# Substitutions in a nanobody against a Yersinia UTRA domain

The target is a UTRA domain-containing protein from Yersinia alsatica, and the sequence may represent just one of its domains. The site combines helices with neighbouring β-strands and loops. All structures and binding outcomes here come from computation, not measurement.

Target sequence: MVRSDPYALISDLIEKNYGVKSKEVRQTITAVGVSPKIAKVLGVEPGSPALRIVRRYVDHNGETFVMTISIHPADRYACSIVLRPQS

Starting nanobody: EVQLVESGGGLVQPGGSLRLSCAASGSLSNIIVMAWYRQAPGKGRELVAGIFSGGKTNYADSVKGRFTISRDNAKNTLYLQMNSLRPEDTAVYYCAFVDLPLGLVDLEAYWGQGTLVTVSS

Backbone model:
């Protein structure tokens, strides 16, 4: 079963509960080493590999109304994308 | 553990004003929205006003022009200025913060215990 993108669910919850519809969600994913402060919070070794995911939720006026930054240790999260040919 | 504490409720005459405060303690990572809800006796809890982390606000039609939601520049404190109060504004007012904890994909909602506002002539 293909699951929905969990960050799309955040956009849906915002619309359903607060009446603000996202025009788009802009996502940037980078590979990082976990800083010592964040390593303590997440219970991982400092410098260990992780994905840093920044999402900006943009309304129909082009304004970002929510921004999230998450750090996912590489052994706890993977980002999977299905790409399909257009023909 | 995140705790939200409302204050500022009380008894007020119609046409009067009150300012509600909600202080958050504990660790929050990615605040999505901070909101005030209210629940009148015998009714369901309804959204009054919300403010997104980017500053965008949303108000119930019944309070537009009378209520103003705001937050402290040092995040984690939420306010509701209530002007031109009416008897139908009588309710327990709750603050709610919606957060995306670091390293998780699920939202967490935190609720205060509520503060009573009574508008009575």
């Amino acid at each position: 079963m293909v699951r929905s993108d969990p960050y799309a669910l955040i956009s849906d919850l915002i619309e359903k509960n607060y009446g603000v519809k996202s025009k788009e969600v802009r996502q940037t994913i980078t590979a990082v080493g976990v800083s010592p402060k964040i390593a303590k919070v997440l219970g991982v070794e400092p410098g260990s590999p992780a994905l840093r995911i920044v999402r900006r939720y943009v309304d129909h006026n082009g304004e970002t109304f929510v921004m999230t930054i998450s750090i996912h240790p590489a052994d706890r999260y993977a980002c999977s994308i299905v790409l399909r040919p257009q023909s | 553990e995140v705790q939200l504490v409302e204050s500022g409720g009380g008894l007020v005459q119609p046409g009067g004003s009150l300012r509600l405060s909600c202080a958050a303690s504990g660790s929050l990572s990615n605040i999505i929205v901070m909101a005030w809800y209210r629940q009148a006796p015998g009714k369901g809890r309804e959204l009054v006003a919300g403010i997104f982390s980017g500053g965008k606000t949303n108000y119930a039609d019944s309070v537009k022009g009378r209520f103003t939601i705001s937050r402290d520049n040092a995040k984690n404190t939420l306010y509701l200025q209530m002007n031109s109060l009416r008897p139908e504004d009588t309710a327990v007012y709750y603050c709610a913060f919606v957060d995306l904890p670091l390293g998780l994909v699920d939202l967490e909602a935190y609720w205060g215990q509520g503060t009573l506002v009574t508008v009575s002539s």

Numbering is sequential along each chain rather than by an antibody scheme. The target's helices present Ile10, Leu13, Ile14 and Tyr18, while a strand runs from Phe65 to His72. The nanobody meets this surface with its three CDR loops and part of its framework. Each round alters the reference, the best nanobody so far.

## Round 1: Val33Leu/Phe52Tyr

In simulations, the Val33Leu/Phe52Tyr variant is predicted to bind far less favorably than the starting design. Val33 in CDR1 originally rests against target Tyr18, and Phe52 in CDR2 lies among target Ile14, Tyr18, Val20, Phe65 and Val66. Both side chains grow, possibly crowding this patch, but no reliable complex emerges to show how.

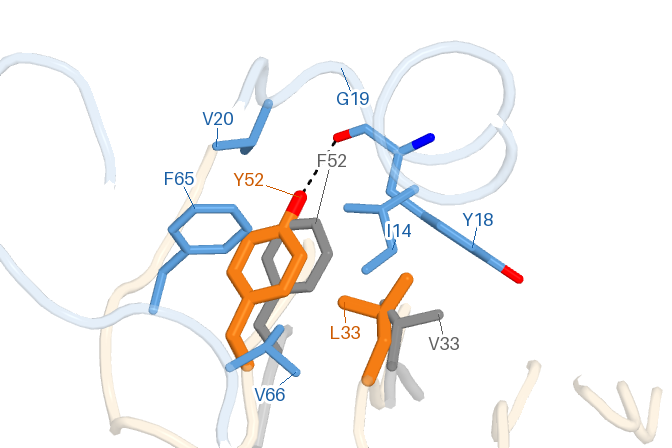
Val33Leu/Phe52Tyr near target Ile14, Tyr18 and Phe65, with old side chains gray, new ones orange and target residues blue. The close-ups each come from a single predicted structure, whose polar contacts are dashed; some don't hold up in repeat predictions, and the text doesn't count them.

## Round 2: Gly54Leu/Val98Leu

Once Gly54Leu/Val98Leu is introduced, the nanobody is predicted to bind more tightly. Gly54 in CDR2 offers only a backbone hydrogen bond to target Phe65. Leucine keeps it and adds packing against target Thr64, Phe65 and Val66. In CDR3, Val98 grazes target Tyr18, while Leu98 makes no lasting contact. This round cannot separate the two substitutions, and both enter the reference.

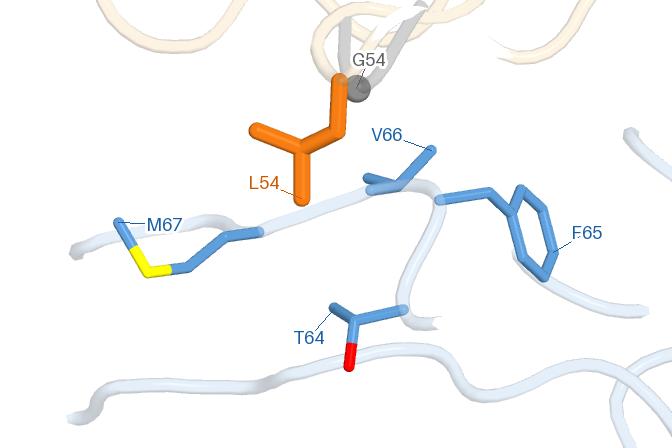
Gly54Leu beside target Thr64, Phe65, Val66 and Met67.

## Round 3: Ile32Phe/Lys56Pro

There is reason to expect that Ile32Phe/Lys56Pro makes binding much weaker. In the reference, CDR1's Ile32 contacts target Ile14 and Val66, while CDR2's Lys56 lies along target Val20 and Phe65 and forms a salt bridge with target Asp59. Phenylalanine adds bulk, and proline removes the charge and restricts the backbone. The variant cannot be placed confidently, and either change could be responsible.

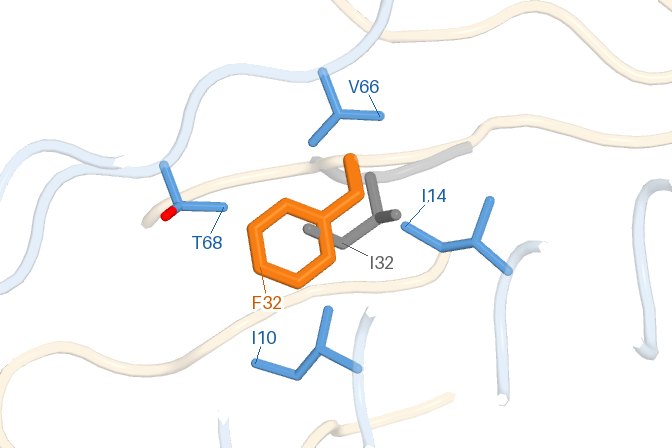
Ile32Phe among target Ile10, Ile14, Val66 and Thr68.

## Round 4: Phe52Leu/Leu54Glu

The prediction for Phe52Leu/Leu54Glu is a large loss of affinity. The pair removes an aromatic ring and introduces a charge where both binder residues meet target Phe65 and Val66. Either could spoil nonpolar packing, though the model yields no dependable arrangement.

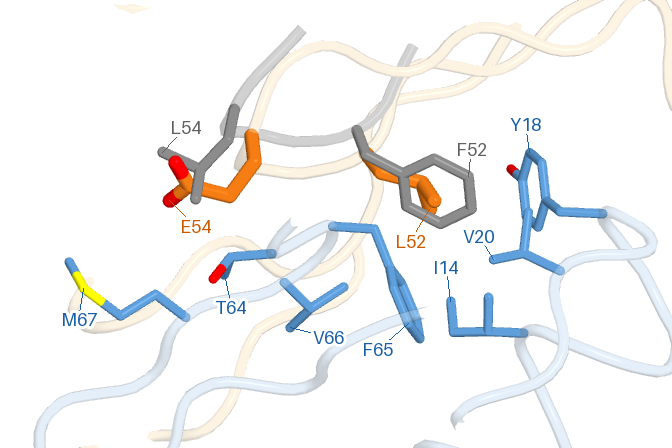
Phe52Leu/Leu54Glu near target Tyr18, Phe65 and Val66.

## Round 5: Leu98Val

Swapping in Leu98Val is expected to leave binding about as strong. The restored valine brushes target Tyr18, which binder Ala35 now also contacts. This reversal points to Gly54Leu as the source of the gain in round 2. The reference keeps Leu98.

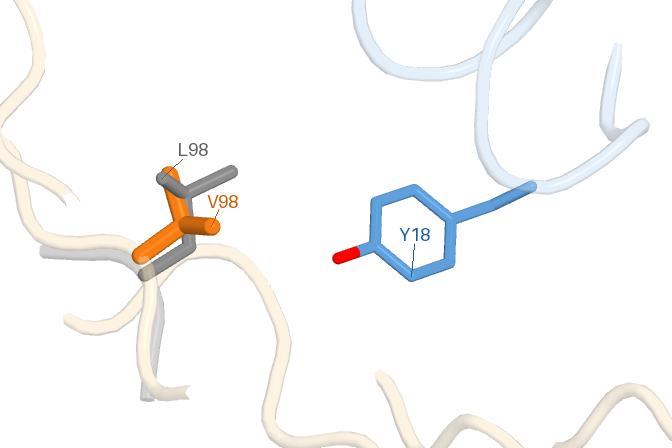
Leu98Val near target Tyr18.

## Round 6: Leu102Val

With Leu102Val installed, the nanobody is modelled as a roughly equivalent binder. Leu102 in CDR3 reaches target Ile38, Ser70 and Ile71, whereas the shorter valine retains only Ile71. The extra reach apparently adds little. Leu102 stays.

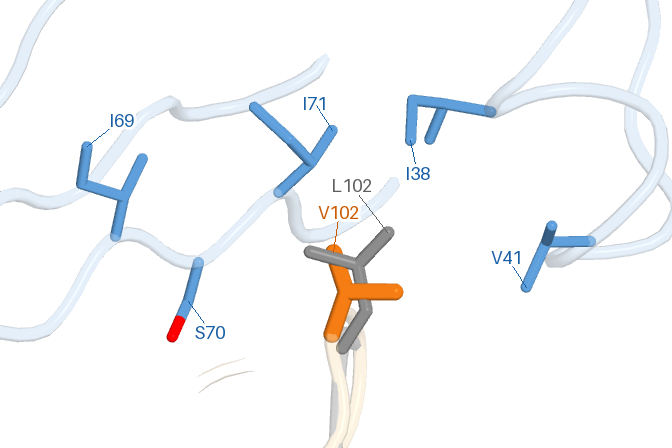
Leu102Val near target Ile38, Ser70 and Ile71.

## Round 7: Asn58Ile

In the simulated complex, the Asn58Ile variant is predicted to bind more favorably than the reference. This CDR2 position trades a hydrogen bond to the backbone of target Tyr18 for packing against that residue. A polar group must shed water to form such a bond, so a compact nonpolar contact may offer more net benefit. Ile58 is carried forward.

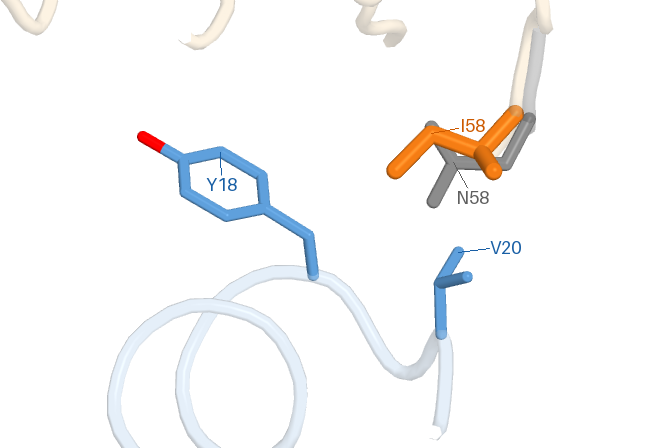
Asn58Ile beside target Tyr18 and Val20.

## Round 8: Leu98Val

Once Leu98Val is introduced alongside Ile58, predicted binding is essentially unchanged. Both side chains only skim target Tyr18, consistent with a peripheral position. Leu98 again remains.

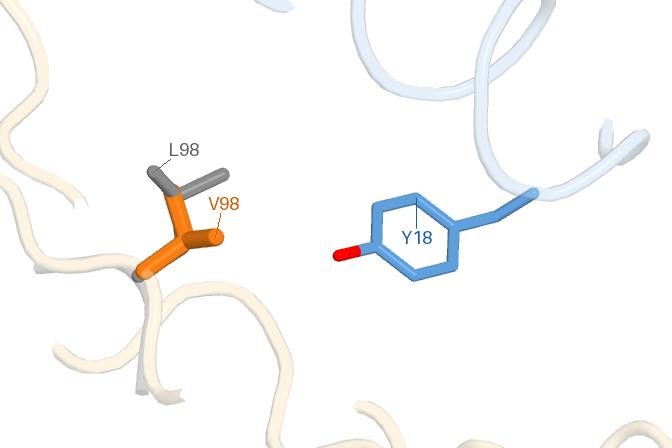
Leu98Val and target Tyr18.

## Round 9: Val33Ala/Leu54Ser

Val33Ala/Leu54Ser is expected to make binding far weaker. Both side chains shrink, withdrawing nonpolar surface that meets target Tyr18 and the target's Thr64–Val66 stretch, respectively. Lost packing is a plausible cause, but no trustworthy binding geometry is found.

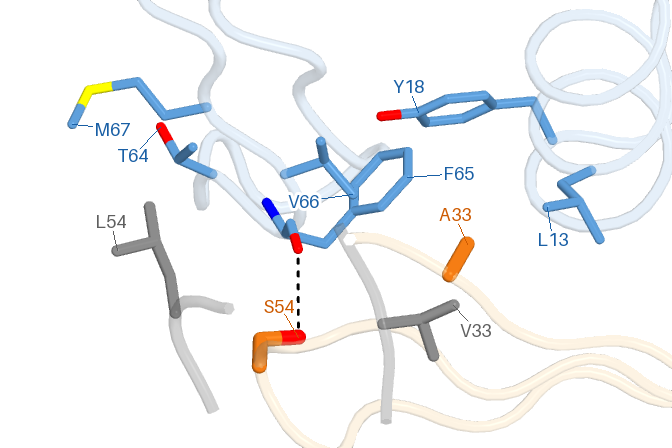
Val33Ala/Leu54Ser near target Tyr18, Thr64, Phe65 and Val66.

## Round 10: Ile58Trp/Leu104His

The computed effect of Ile58Trp/Leu104His is reduced affinity. Tryptophan still packs against target Tyr18 and adds a hydrogen bond to its backbone. In CDR3, histidine only grazes target His72, as leucine does, and binder Ile32 gains contact with target Ile10. These contacts do not explain the decline.

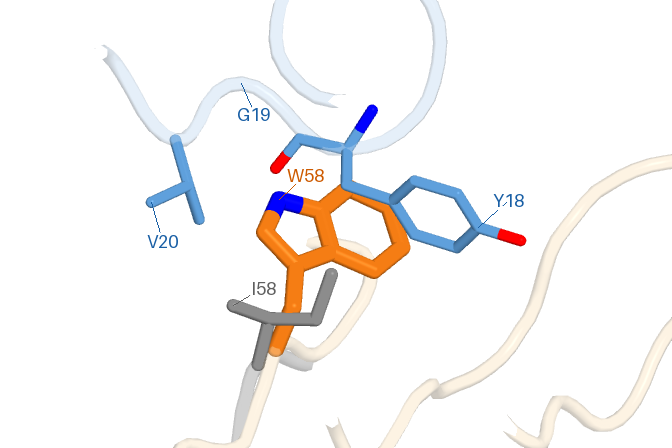
Ile58Trp beside target Tyr18, Gly19 and Val20.

## Round 11: Leu54Met

Swapping in Leu54Met is predicted to leave an about equally good binder. Methionine preserves leucine's packing and backbone bond and also reaches target Met67, whose backbone now hydrogen-bonds with binder Ser53. Either flexible, nonpolar side chain seems adequate. Leu54 is retained.

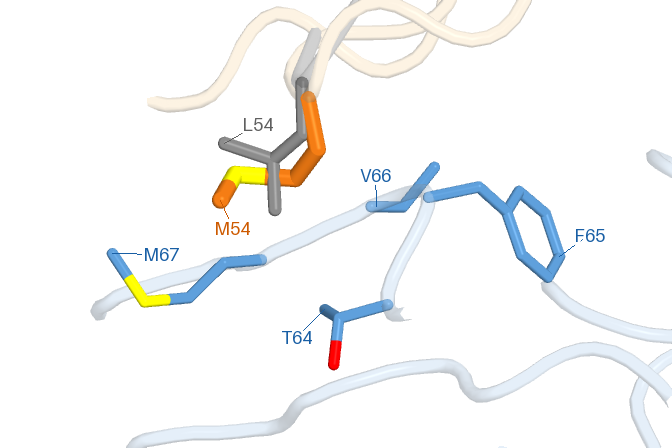
Leu54Met along target Thr64, Phe65, Val66 and Met67.

## Round 12: Asn30Leu/Val105Pro

With Asn30Leu/Val105Pro installed, the nanobody is predicted to be an inferior binder. In CDR1, leucine keeps the contact with target Thr68 but cannot reproduce asparagine's hydrogen bond to the backbone of target Ile69. In CDR3, proline gives up valine's contact with target Tyr77. Binder Ile32 also loses target Ile14, and Leu102 loses target Ile38 and Ser70, suggesting that both loops shift.

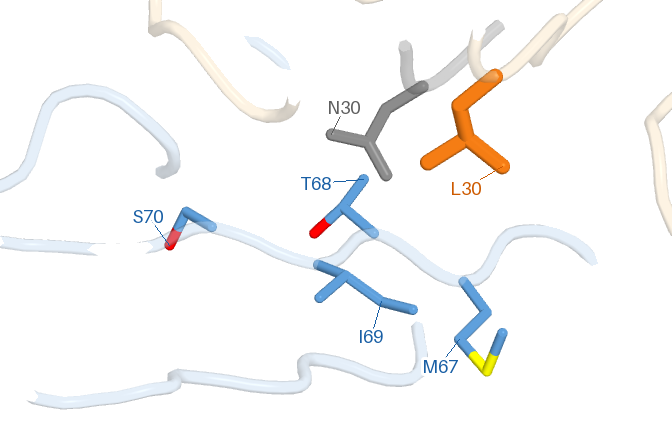
Asn30Leu beside target Thr68 and Ile69.

## Round 13: Ser53Met/Leu107Phe

In simulations, the Ser53Met/Leu107Phe variant is predicted to bind less favorably. Met53 in CDR2 packs against target Val66 and Met67, which serine only skims. Phe107 in CDR3 keeps leucine's partners, target Ile10 and Leu13. However, binder Asn30 loses its hold on target Thr68 and Ile69, and Ile32 leaves target Ile14. The added bulk may displace CDR1.

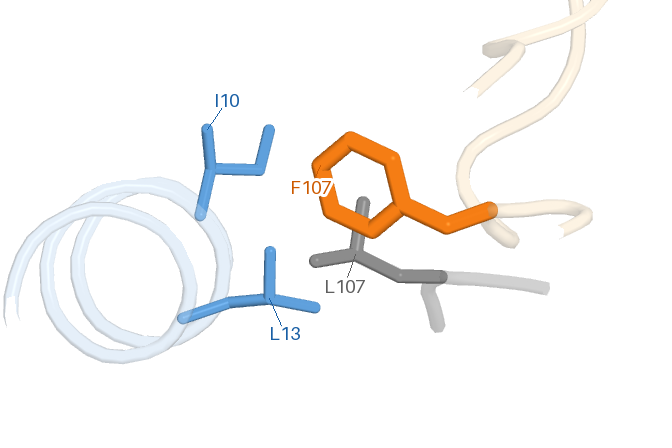
Leu107Phe beside target Ile10 and Leu13.

## Round 14: Leu107Pro

Once Leu107Pro is introduced, the nanobody is expected to become a tighter binder. Proline maintains contact with target Ile10 and Leu13. Binder Ile32 and Leu100 now also reach Ile10, and Ser53 hydrogen-bonds to the backbone of target Met67. The compact ring may steady CDR3 and let its neighbours settle closer. Pro107 joins the reference.

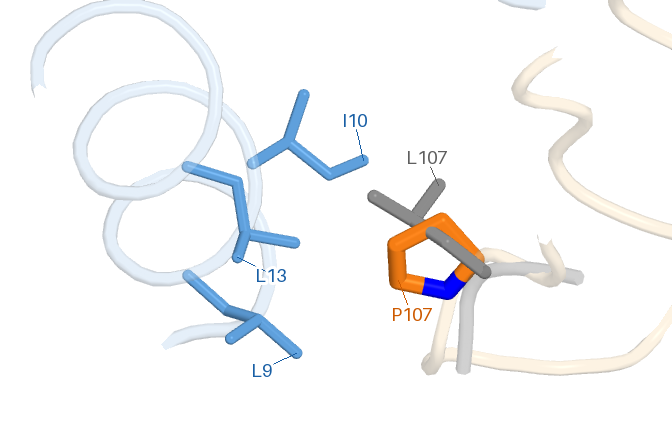
Leu107Pro beside target Leu9, Ile10 and Leu13.

## Round 15: Ile32Ser

Ile32Ser is expected to weaken binding greatly. Isoleucine bridges helix and strand through target Ile10, Ile14 and Val66, but serine retains only Val66. The small polar residue probably leaves a greasy gap unfilled, and a new contact between binder Ala35 and target Tyr18 does not compensate.

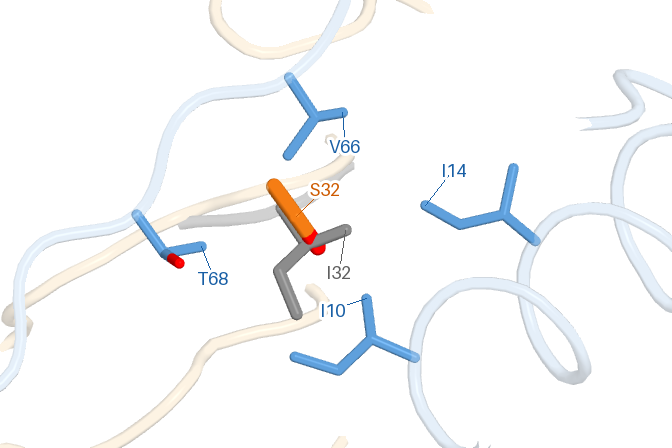
Ile32Ser among target Ile10, Ile14, Val66 and Thr68.

## Round 16: Phe52Gln/Leu54Phe

Phe52Gln/Leu54Phe is computed to reduce affinity sharply. Glutamine puts a polar amide in place of the ring beside target Ile14, Tyr18 and Val66, while phenylalanine enlarges the side chain against target Thr64 and Phe65. With no convincing complex, their effects remain unresolved.

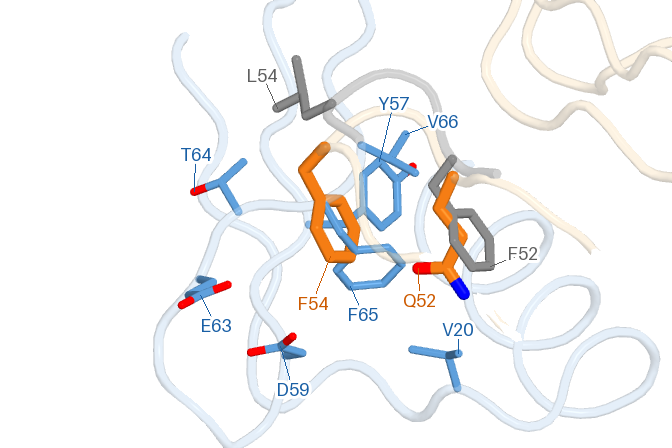
Phe52Gln/Leu54Phe, laid onto the earlier design's pose, near target Val20, Thr64, Phe65 and Val66.

## Round 17: Lys56Asn/Leu100Ser

Swapping in Lys56Asn/Leu100Ser is predicted to leave a much weaker binder. Asparagine lacks the charge for a salt bridge with target Asp59, and serine lacks the bulk that CDR3's Leu100 sets against target Ile10 and Thr68. Either loss could matter, and the variant's placement is uncertain.

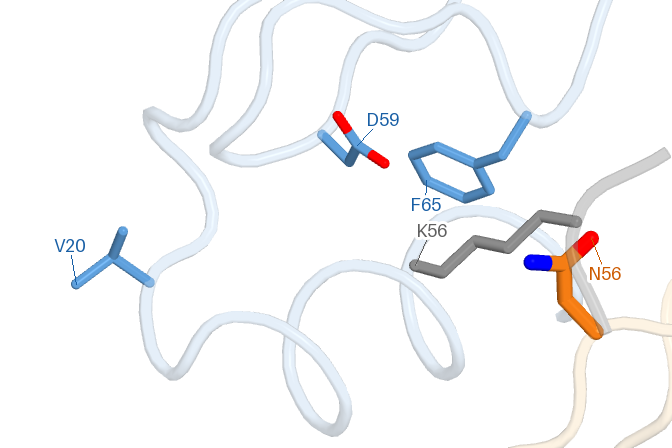
Lys56Asn near target Val20, Asp59 and Phe65.

## Round 18: Phe52Tyr

With Phe52Tyr alone installed, the modelled binder proves far inferior. Tyrosine keeps phenylalanine's partners and adds a hydrogen bond to the backbone of target Tyr18. Yet binder Tyr37 loses its hydrogen bond to Tyr18, Ser53 its bond to target Met67, and Ile32 its contact with target Ile10. Accommodating the hydroxyl seems to disturb the wider fit, which could also account for round 1.

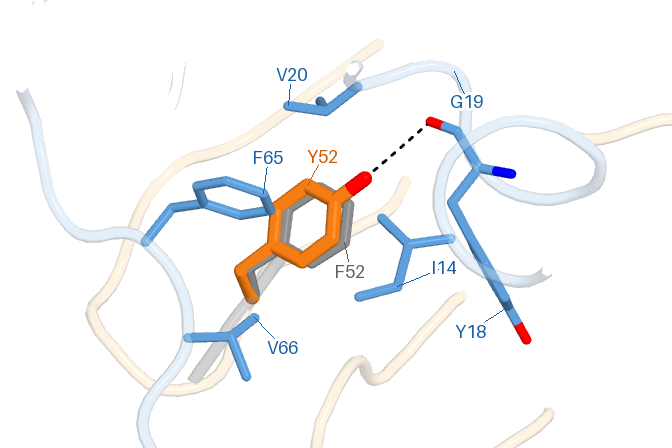
Phe52Tyr among target Ile14, Tyr18, Val20, Phe65 and Val66.

## Round 19: Asp106Trp/Pro107Phe

In the simulated complex, the Asp106Trp/Pro107Phe variant is predicted to bind less favorably. Asp106 in CDR3 grazes target Leu9, whereas tryptophan finds no stable partner. Phe107 keeps target Leu13 but loses Ile10. Losing proline's compact fit may contribute, although the substitutions are not separated.

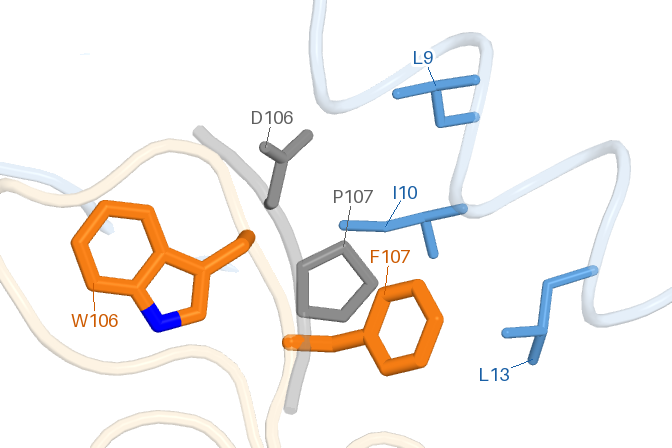
Asp106Trp/Pro107Phe near target Leu9, Ile10 and Leu13.

## The resulting design

The best design is the reference from round 14, carrying Gly54Leu/Asn58Ile/Val98Leu/Leu107Pro. It is predicted to bind far better than the starting nanobody, with a confidently modelled interface.

Final nanobody: EVQLVESGGGLVQPGGSLRLSCAASGSLSNIIVMAWYRQAPGKGRELVAGIFSLGKTIYADSVKGRFTISRDNAKNTLYLQMNSLRPEDTAVYYCAFLDLPLGLVDPEAYWGQGTLVTVSS

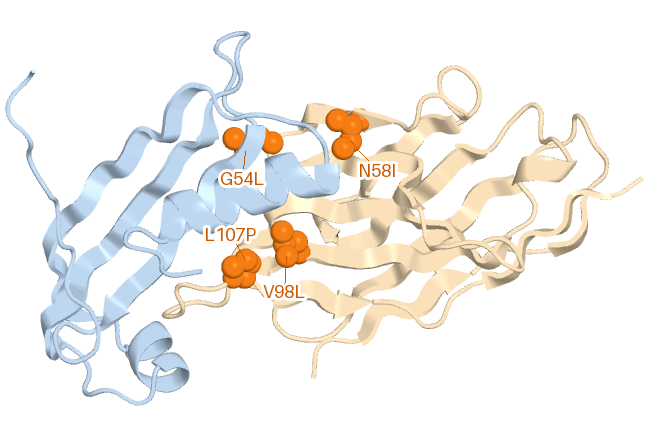
The final complex, with the target pale blue, the binder pale orange and side chains that differ from the start as orange spheres.

## What the target wants

The predictions favor closely fitted nonpolar side chains between the target's helix and strand. On the binder, the core is Phe52, beside target Ile14, Tyr18, Val20, Phe65 and Val66, together with Ile32, which spans target Ile10, Ile14 and Val66. Around it, they favor leucine or methionine at binder position 54 against the strand, isoleucine at 58 against target Tyr18, and proline at 107 against target Ile10 and Leu13. Binder positions 98 and 102 accept leucine or valine.

The binder's Asn30 hydrogen bond, Lys56 salt bridge, and Val33 and Leu100 packing appear worth keeping, though each is altered only alongside another substitution. The clearest things to avoid are a hydroxyl on the ring at 52 and a small polar residue at 32. Large aromatics at 58 and 107 are also suspect, on evidence from paired changes. An added hydrogen bond does not ensure better predicted binding here, particularly when the surrounding fit suffers.